Mutating a nanobody against archaeal ribonuclease P protein component 4

The target, ribonuclease P protein component 4: MAKKRITNREARRIAQARMARLLDLAAIEVREGREERSRRYVTLARSIGMRTKTPMLKDRPYCKKCMIALIPGHNCRIRLRSDRVVVHCLSCGSVRRIPYLREKRGEQNGQEKETGTDRKRQRPQANNTHR

The starting nanobody: EVQLAESGGGLVEPGGSLRLSCAASGRTSSIYFMGWGRQAPGKQRELVATIENDGGTIYVDSVKGRFTISRDNAKNTVYLQMNSLKPEDTAVYYCNALTLLSTDDFSESWGQGTQVTVSS

Modelled complex:
């Protein structure tokens, strides 16, 4: 790691560029059927990001369980169900249910929910959960 | 990053039609849903319609049969055809896109909005 002649800002830019390259390669490897290679590229990109405190790139998704690059409609399925985004990694079979993110959604829009659990009873949610 | 640009809003009489457009630019290959939300004065933003990568569509009940969402992948553009407009459809309409960050996280991008006003 060259730290003599570059600033922290320059180091982060270099890391970002390398991570982007690796994550792009990881997606190519999935399309080519080389899943192990995809996982190695994602793992390396994560390692670079951790060392340089560079966050993973927002538009190059990967599976948190098996580290494969995710390609919409190819090796993962995403659905909007009720208040959740459901992500299914078809390579390892993991299923994650992510709450529809109120905090991320509200860019100044406020995240104050309605007061209750049932505003219109669109879904039954009584004290008895047998439904 | 993904950037969204809406157009097509305006003033229309009840029963009229409008077509909204939203062009996406940037890293559009990671978008799973594009869609439209709307926010009427004094109300919270609500989802109106979404379209998935494979063409599947979902509409809120209040617009079913009147609104049609469609996508032109070559232009990275999503359209909302709004027919039989009612005064209660008056709102700022926002385009949105959901991009996946990982199996545990996603990001939303929203446009600046375009005003739709339905009144006599």
């Amino acid at each position: 790691m060259a730290k003599k002649r570059i600033t922290n800002r320059e180091a982060r830019r270099i890391a970002q560029a390398r991570m982007a390259r690796l994550l792009d390669l990881a997606a190519i490897e999935v399309r080519e059927g080389r899943e192990e290679r995809s996982r190695r590229y994602v793992t390396l990109a994560r390692s670079i990001g951790m060392r340089t405190k560079t966050p993973m790139l927002k538009d190059r998704p990967y599976c948190k369980k098996c580290m494969i690059a995710l390609i919409p409609g190819h090796n993962c399925r995403i659905r909007l169900r009720s208040d959740r985004v459901v992500v299914h990694c078809l390579s390892c079979g993991s299923v994650r249910r992510i709450p529809y993110l109120r905090e991320k959604r509200g860019e100044q829009n406020g995240q104050e929910k309605e007061t209750g659990t049932d505003r219109k009873r669109q879904r039954p949610q009584a004290n008895n959960t047998h439904r | 990053e993904v950037q969204l640009a809406e157009s097509g809003g305006g003033l229309v009489e009840p029963g009229g039609s409008l077509r909204l457009s939203c062009a996406a630019s940037g890293r559009t290959s990671s978008i799973y849903f594009m869609g439209w939300g709307r926010q009427a004065p004094g109300k919270q933003r609500e989802l109106v319609a979404t379209i998935e990568n494979d063409g599947g569509t979902i509409y809120v009940d209040s617009v079913k049969g009147r609104f049609t969402i469609s996508r032109d992948n070559a232009k990275n553009t999503v359209y909302l055809q709004m027919n039989s407009l009612k005064p209660e459809d008056t709102a700022v309409y926002y385009c949105n896109a959901l991009t996946l960050l990982s199996t545990d996280d996603f990001s939303e991008s929203w446009g600046q909005g375009t005003q739709v006003t339905v009144s006599s």

The site combines target loops, including Met56 to Lys65 and Tyr100 to Arg102, with strands carrying Ile78, Leu80, Val85, Val87, Arg96 and Ile98. The binder initially meets it with CDR1 and CDR3. Numbering is sequential along each chain and follows no antibody scheme. Every structure and binding effect here is computed, and none is measured.

1. Q: What does Thr103Ala do in the binder's CDR3? A: Predicted binding is much weaker, so the starting sequence remains the working design. Threonine pairs backbones with target Tyr62, rests against Cys63 and Val87, and hydrogen-bonds to the Lys64 backbone. The mutant cannot be placed reliably, plausibly because alanine lacks the hydroxyl that helps anchor the loop.

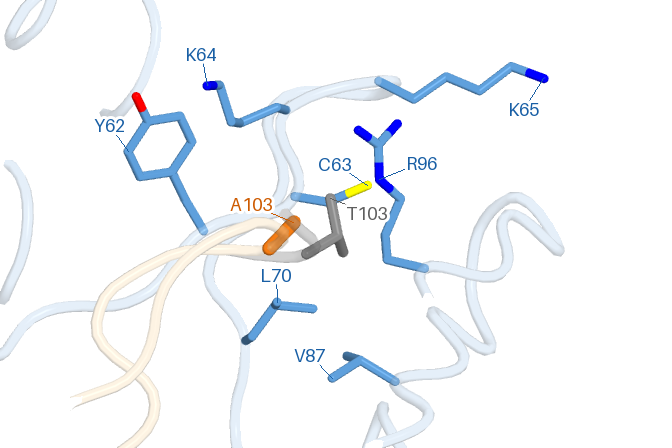
Thr103Ala, with the old side chain gray, the new one orange, and target residues including Tyr62, Cys63, Lys64 and Val87 blue. Each close-up shows one of several predicted models, with close polar atoms joined by dashes; the text follows the consensus of the predictions, so the two can differ.

2. Q: How does Glu52Asn + Leu101Met fare? A: It ranks higher and becomes the working design. In CDR2, Glu52 only grazes target Ile78, and asparagine makes no lasting contact. In CDR3, methionine lies against target Lys58 just as leucine does. New contacts appear elsewhere, including a salt bridge from binder Asp105 to target Arg102, but neither mutation clearly explains the gain.

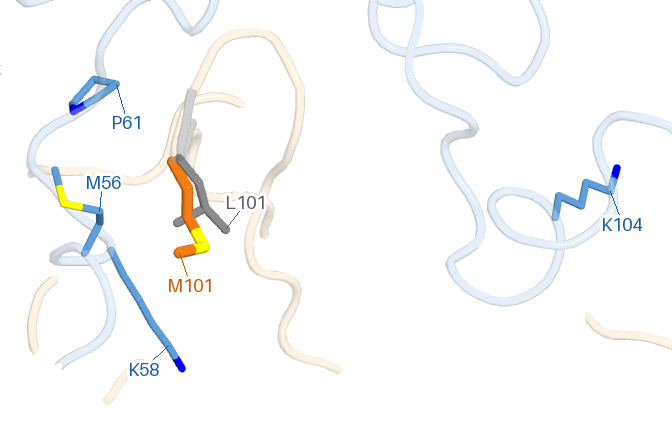
Leu101Met with target Met56, Lys58, Pro61 and Lys104.

3. Q: What about Thr103Ile + Glu108Gln, both in CDR3? A: The calculation strongly disfavors the pair, which is dropped. Isoleucine keeps threonine's branching but cannot offer a hydroxyl to target Lys64, while glutamine gives up the charge that pairs with target Arg102. Either loss could explain why no dependable complex emerges.

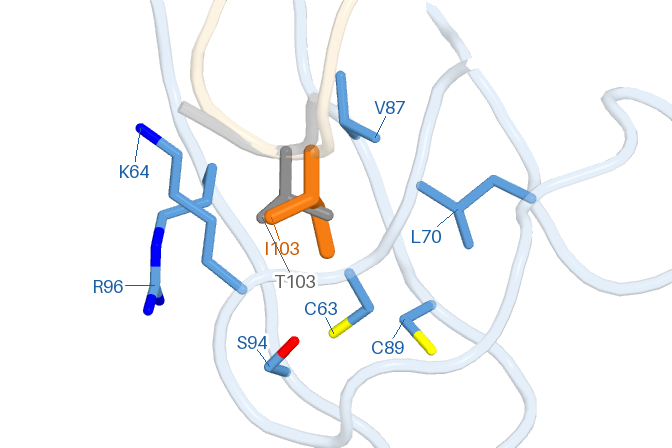
Thr103Ile with target Cys63, Lys64, Val87 and Arg96.

4. Q: Where does Leu100Arg + Ser107Thr rank? A: Far lower, and the working design stands. In CDR3, Leu100 nestles among target Pro61, Ile78 and Val87, and Ser107 touches target Lys58. The mutant's placement is uncertain. A charge in that nonpolar patch is the likely problem, though the two mutations are not separated.

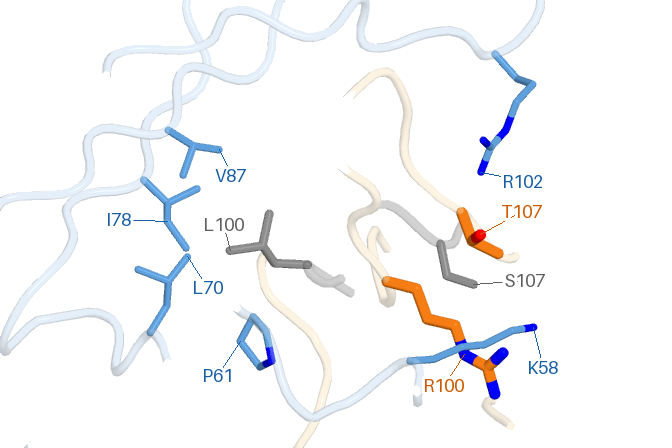
Leu100Arg + Ser107Thr laid onto the earlier pose, with target Lys58, Pro61, Ile78 and Val87.

5. Q: What follows from Phe33Asp + Ser107Gln? A: It is predicted to impair binding severely and is set aside. Phe33 in CDR1 covers target Ile78, Arg79 and Val85, a largely hydrophobic surface that a small carboxylate should suit poorly. Glutamine also adds bulk beside target Lys58. Without a trustworthy model of the mutant, both explanations remain inferences.

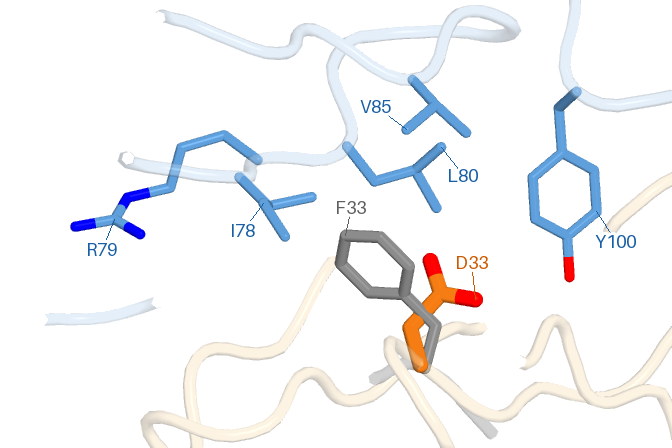
Phe33Asp laid onto the earlier pose, with target Ile78, Arg79, Leu80 and Val85.

6. Q: How does Gly56Glu + Ile58Tyr play out in CDR2? A: Predicted binding is improved, and both mutations are carried forward. Where glycine has no steady partner, glutamate forms a salt bridge with target Arg79. Tyrosine keeps isoleucine's contact with target Leu80, now using a broad ring. The charge pair, the ring or both may contribute.

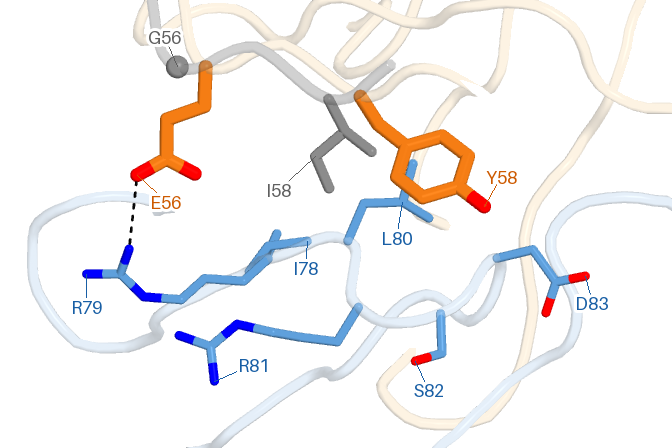
Gly56Glu + Ile58Tyr with target Arg79, Leu80 and Asp83.

7. Q: What happens with Leu98Trp in CDR3? A: Predicted binding is much stronger, making this the working design. Leucine contacts only target Tyr100. Tryptophan keeps that contact, reaches target Val85 and Ile98, and hydrogen-bonds to the Tyr100 backbone. Its large ring and NH donor seem well matched to a hydrophobic surface edged by exposed backbone. Among other rearrangements, binder Tyr32 gains a hydrogen bond to the backbone of target Ile78.

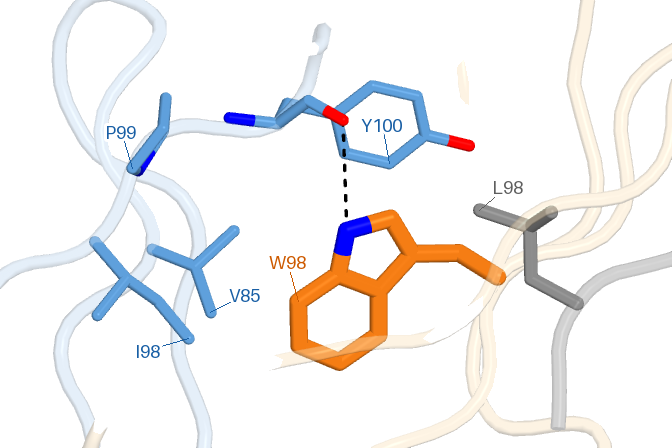
Leu98Trp with target Val85, Ile98, Pro99 and Tyr100.

8. Q: And Gly35Arg + Asp105Asn? A: This mutant ranks far lower and is not kept. Gly35 in CDR1 just brushes target Tyr100, and arginine finds only glancing contacts. Asparagine in CDR3 forfeits the salt bridge to target Arg102. The binder shifts, and its Phe33 leaves target Ile78 and Val85. Added bulk or altered charge could be responsible.

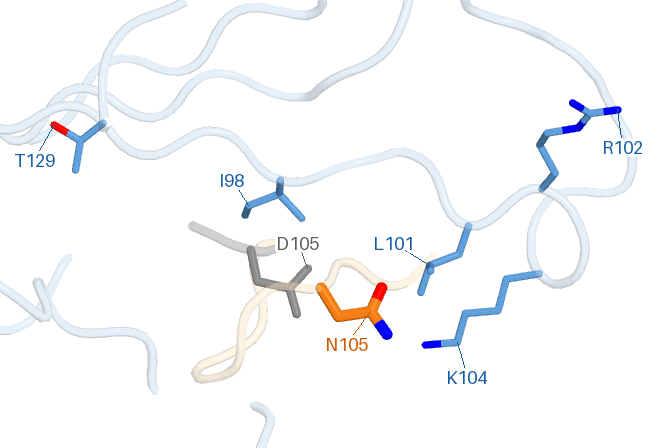
Asp105Asn with target Ile98, Leu101 and Arg102.

9. Q: What is the effect of Asn96Tyr at the base of CDR3? A: Predicted binding is sharply reduced, so asparagine stays. It both hydrogen-bonds to target Tyr100 and sits against it, whereas the replacement only skims Tyr100 and Leu101. Binder Trp98 also loses its hydrogen bond. The ring probably disturbs a close fit around the target tyrosine.

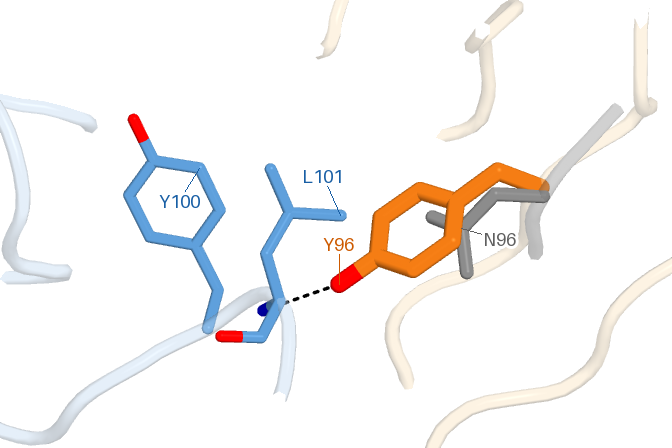
Asn96Tyr with target Tyr100 and Leu101.

10. Q: How does the calculation treat Glu56Ile + Asn96Asp? A: The pair is strongly disfavored and discarded, with no convincing bound arrangement. Binder Glu56 by now has no steady contact, so suspicion falls on position 96, without proof. Aspartate matches asparagine's size but brings a charge and no side-chain donor to target Tyr100.

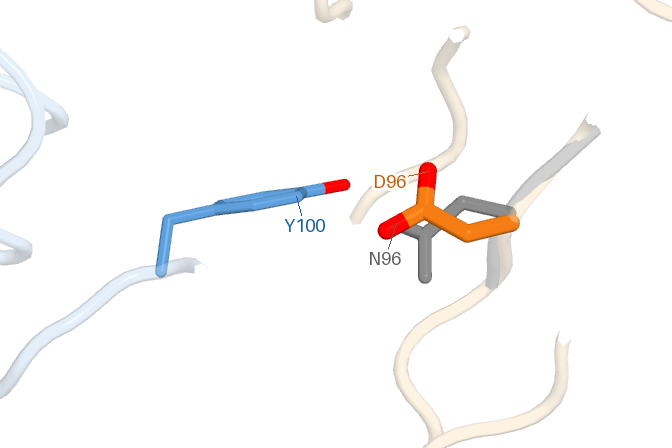
Asn96Asp laid onto the earlier pose, with target Tyr100.

11. Q: What comes of Ser102Ala + Asp105Pro in CDR3? A: Predicted binding is much weaker, and neither is retained. Serine touches target Tyr62 and Lys64. In a shifted pose, alanine keeps Tyr62 and pairs backbones with target Lys58. Proline trades the salt bridge with target Arg102 for contact with Arg96 and Ile98. The lost charge or a stiffer loop may outweigh these additions.

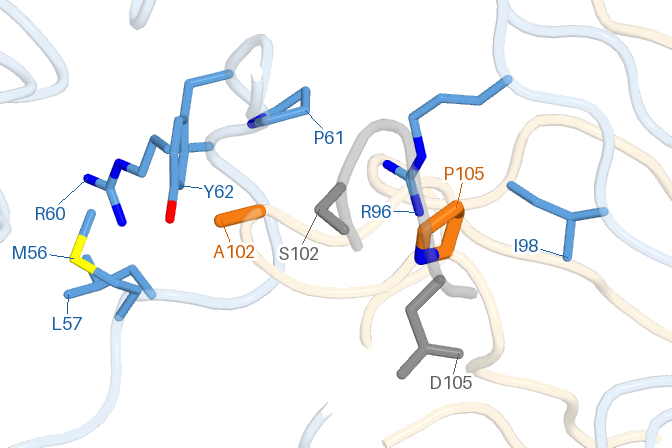
Ser102Ala + Asp105Pro, the old binder laid onto the new pose, with target Tyr62, Arg96 and Ile98.

12. Q: Where does Tyr32Trp + Ser107Gln land? A: It ranks far below the working design, which stays. The binder docks differently: tryptophan in CDR1 adds target Leu80 and Val85 to Pro72 and Ile78, but lacks tyrosine's hydrogen bond to the Ile78 backbone. Glutamine loses serine's contact with target Lys58. Ser107Gln also appears in mutant 5, so it could contribute to both setbacks.

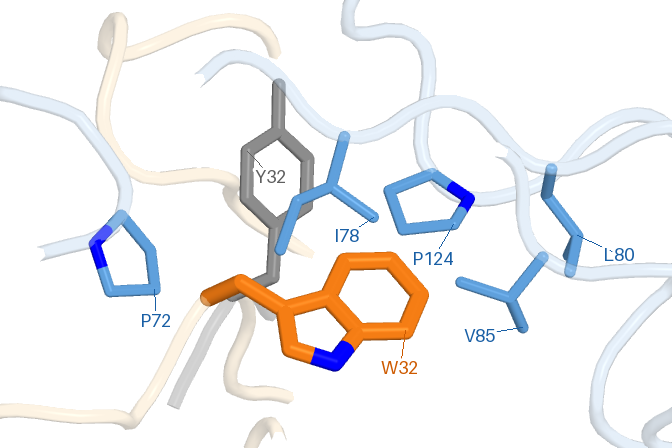
Tyr32Trp, the old binder laid onto the new pose, with target Pro72, Ile78, Leu80 and Val85.

13. Q: What does Leu100Phe + Asp104Phe do in CDR3? A: It is predicted to impair binding greatly and is left behind. Phe100 keeps leucine's partners and adds target Leu70 and Pro72. Phe104 touches target Lys64 and Arg96 but cannot form aspartate's salt bridge with the arginine. Binder Thr103 also loses its backbone pairing with target Tyr62. Extra hydrophobic contact apparently does not repay these polar losses.

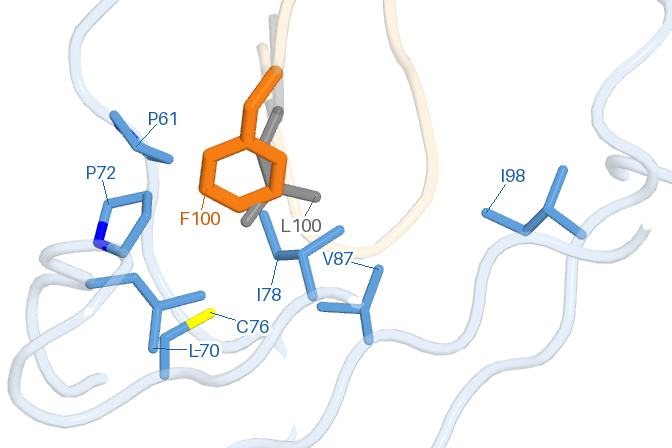
Leu100Phe with target Pro61, Leu70, Pro72, Ile78 and Val87.

14. Q: How about Ser30His in CDR1? A: Predicted binding is essentially unchanged, and serine stays. Both residues touch target Asp59, and histidine adds a hydrogen bond to its backbone. As the pose shifts, binder Asp105 pairs with target Arg105, while binder Phe106 leaves target Ile98 and Pro99. Gains and losses may cancel.

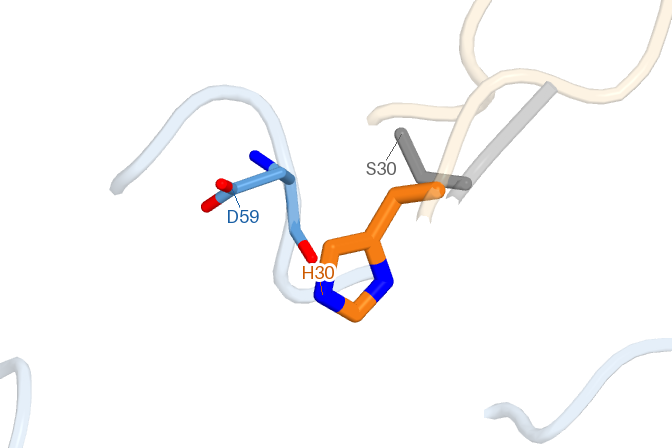
Ser30His with target Asp59.

15. Q: What results from Tyr32Phe + Trp98Leu? A: The calculation heavily disfavors it, and the working design holds. Phenylalanine still meets target Pro72 and Ile78 but has no hydroxyl for the Ile78 backbone. Leucine touches only target Tyr100, without the hydrogen bond, and the binder shifts. Undoing mutant 7 probably accounts for much of the drop, leaving the hydroxyl's share unknown.

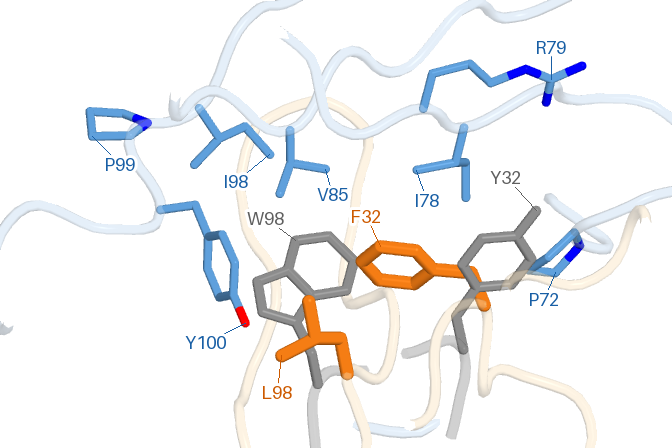
Tyr32Phe + Trp98Leu with target Pro72, Ile78, Val85, Ile98 and Tyr100.

16. Q: How does Asp104Leu fare in CDR3? A: Predicted binding is greatly reduced, so aspartate is kept. It lies against target Lys64 and forms a salt bridge with Arg96, whereas leucine finds no stable partner. The binder shifts, and its Trp98 loses the hydrogen bond to target Tyr100. Together with mutant 13, this suggests that the negative charge helps position the loop.

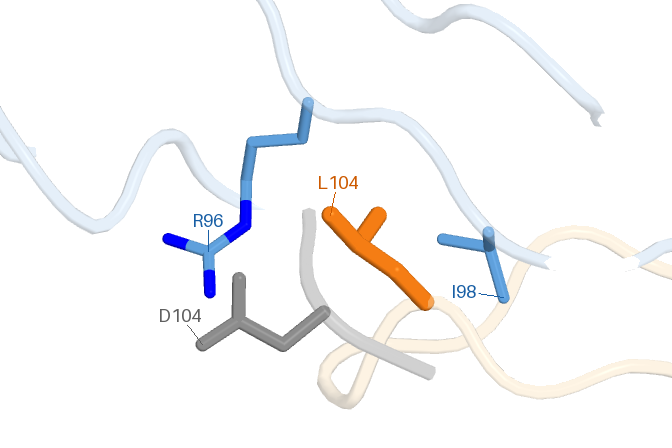
Asp104Leu, the old binder laid onto the new pose, with target Arg96 and Ile98.

The best design overall is mutant 7, which carries Glu52Asn + Gly56Glu + Ile58Tyr + Leu98Trp + Leu101Met. It ranks far higher than the start, and its interface is modelled with confidence.

Its sequence: EVQLAESGGGLVEPGGSLRLSCAASGRTSSIYFMGWGRQAPGKQRELVATINNDGETYYVDSVKGRFTISRDNAKNTVYLQMNSLKPEDTAVYYCNAWTLMSTDDFSESWGQGTQVTVSS

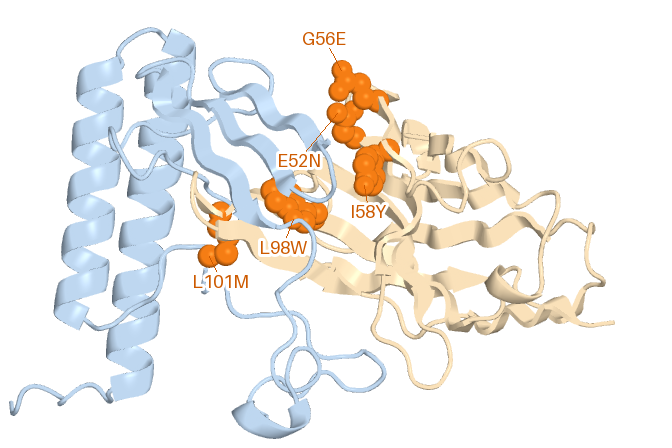
The whole final complex, with the target pale blue, the binder pale orange, and side chains that differ from the start as orange spheres.

What, then, does this target want? The predictions favor hydrophobic contact across its strands, secured by hydrogen bonds. The clearest gain is tryptophan at binder position 98, which meets target Val85, Ile98 and Tyr100. Single mutations also support a compact amide at binder position 96, threonine at 103 for the target backbone around Lys64, and aspartate at 104 for target Arg96.

Paired mutations suggest, less firmly, keeping the binder's aromatic Tyr32, Phe33 and Tyr58, nonpolar Leu100, small Ser107, and acidic Asp105 opposite target Arg102. Binder position 30 accepts serine or histidine. The predictions argue against putting charges on the hydrophobic patch, neutralizing the aspartates at binder positions 104 and 105, or adding bulk at the expense of an existing hydrogen bond.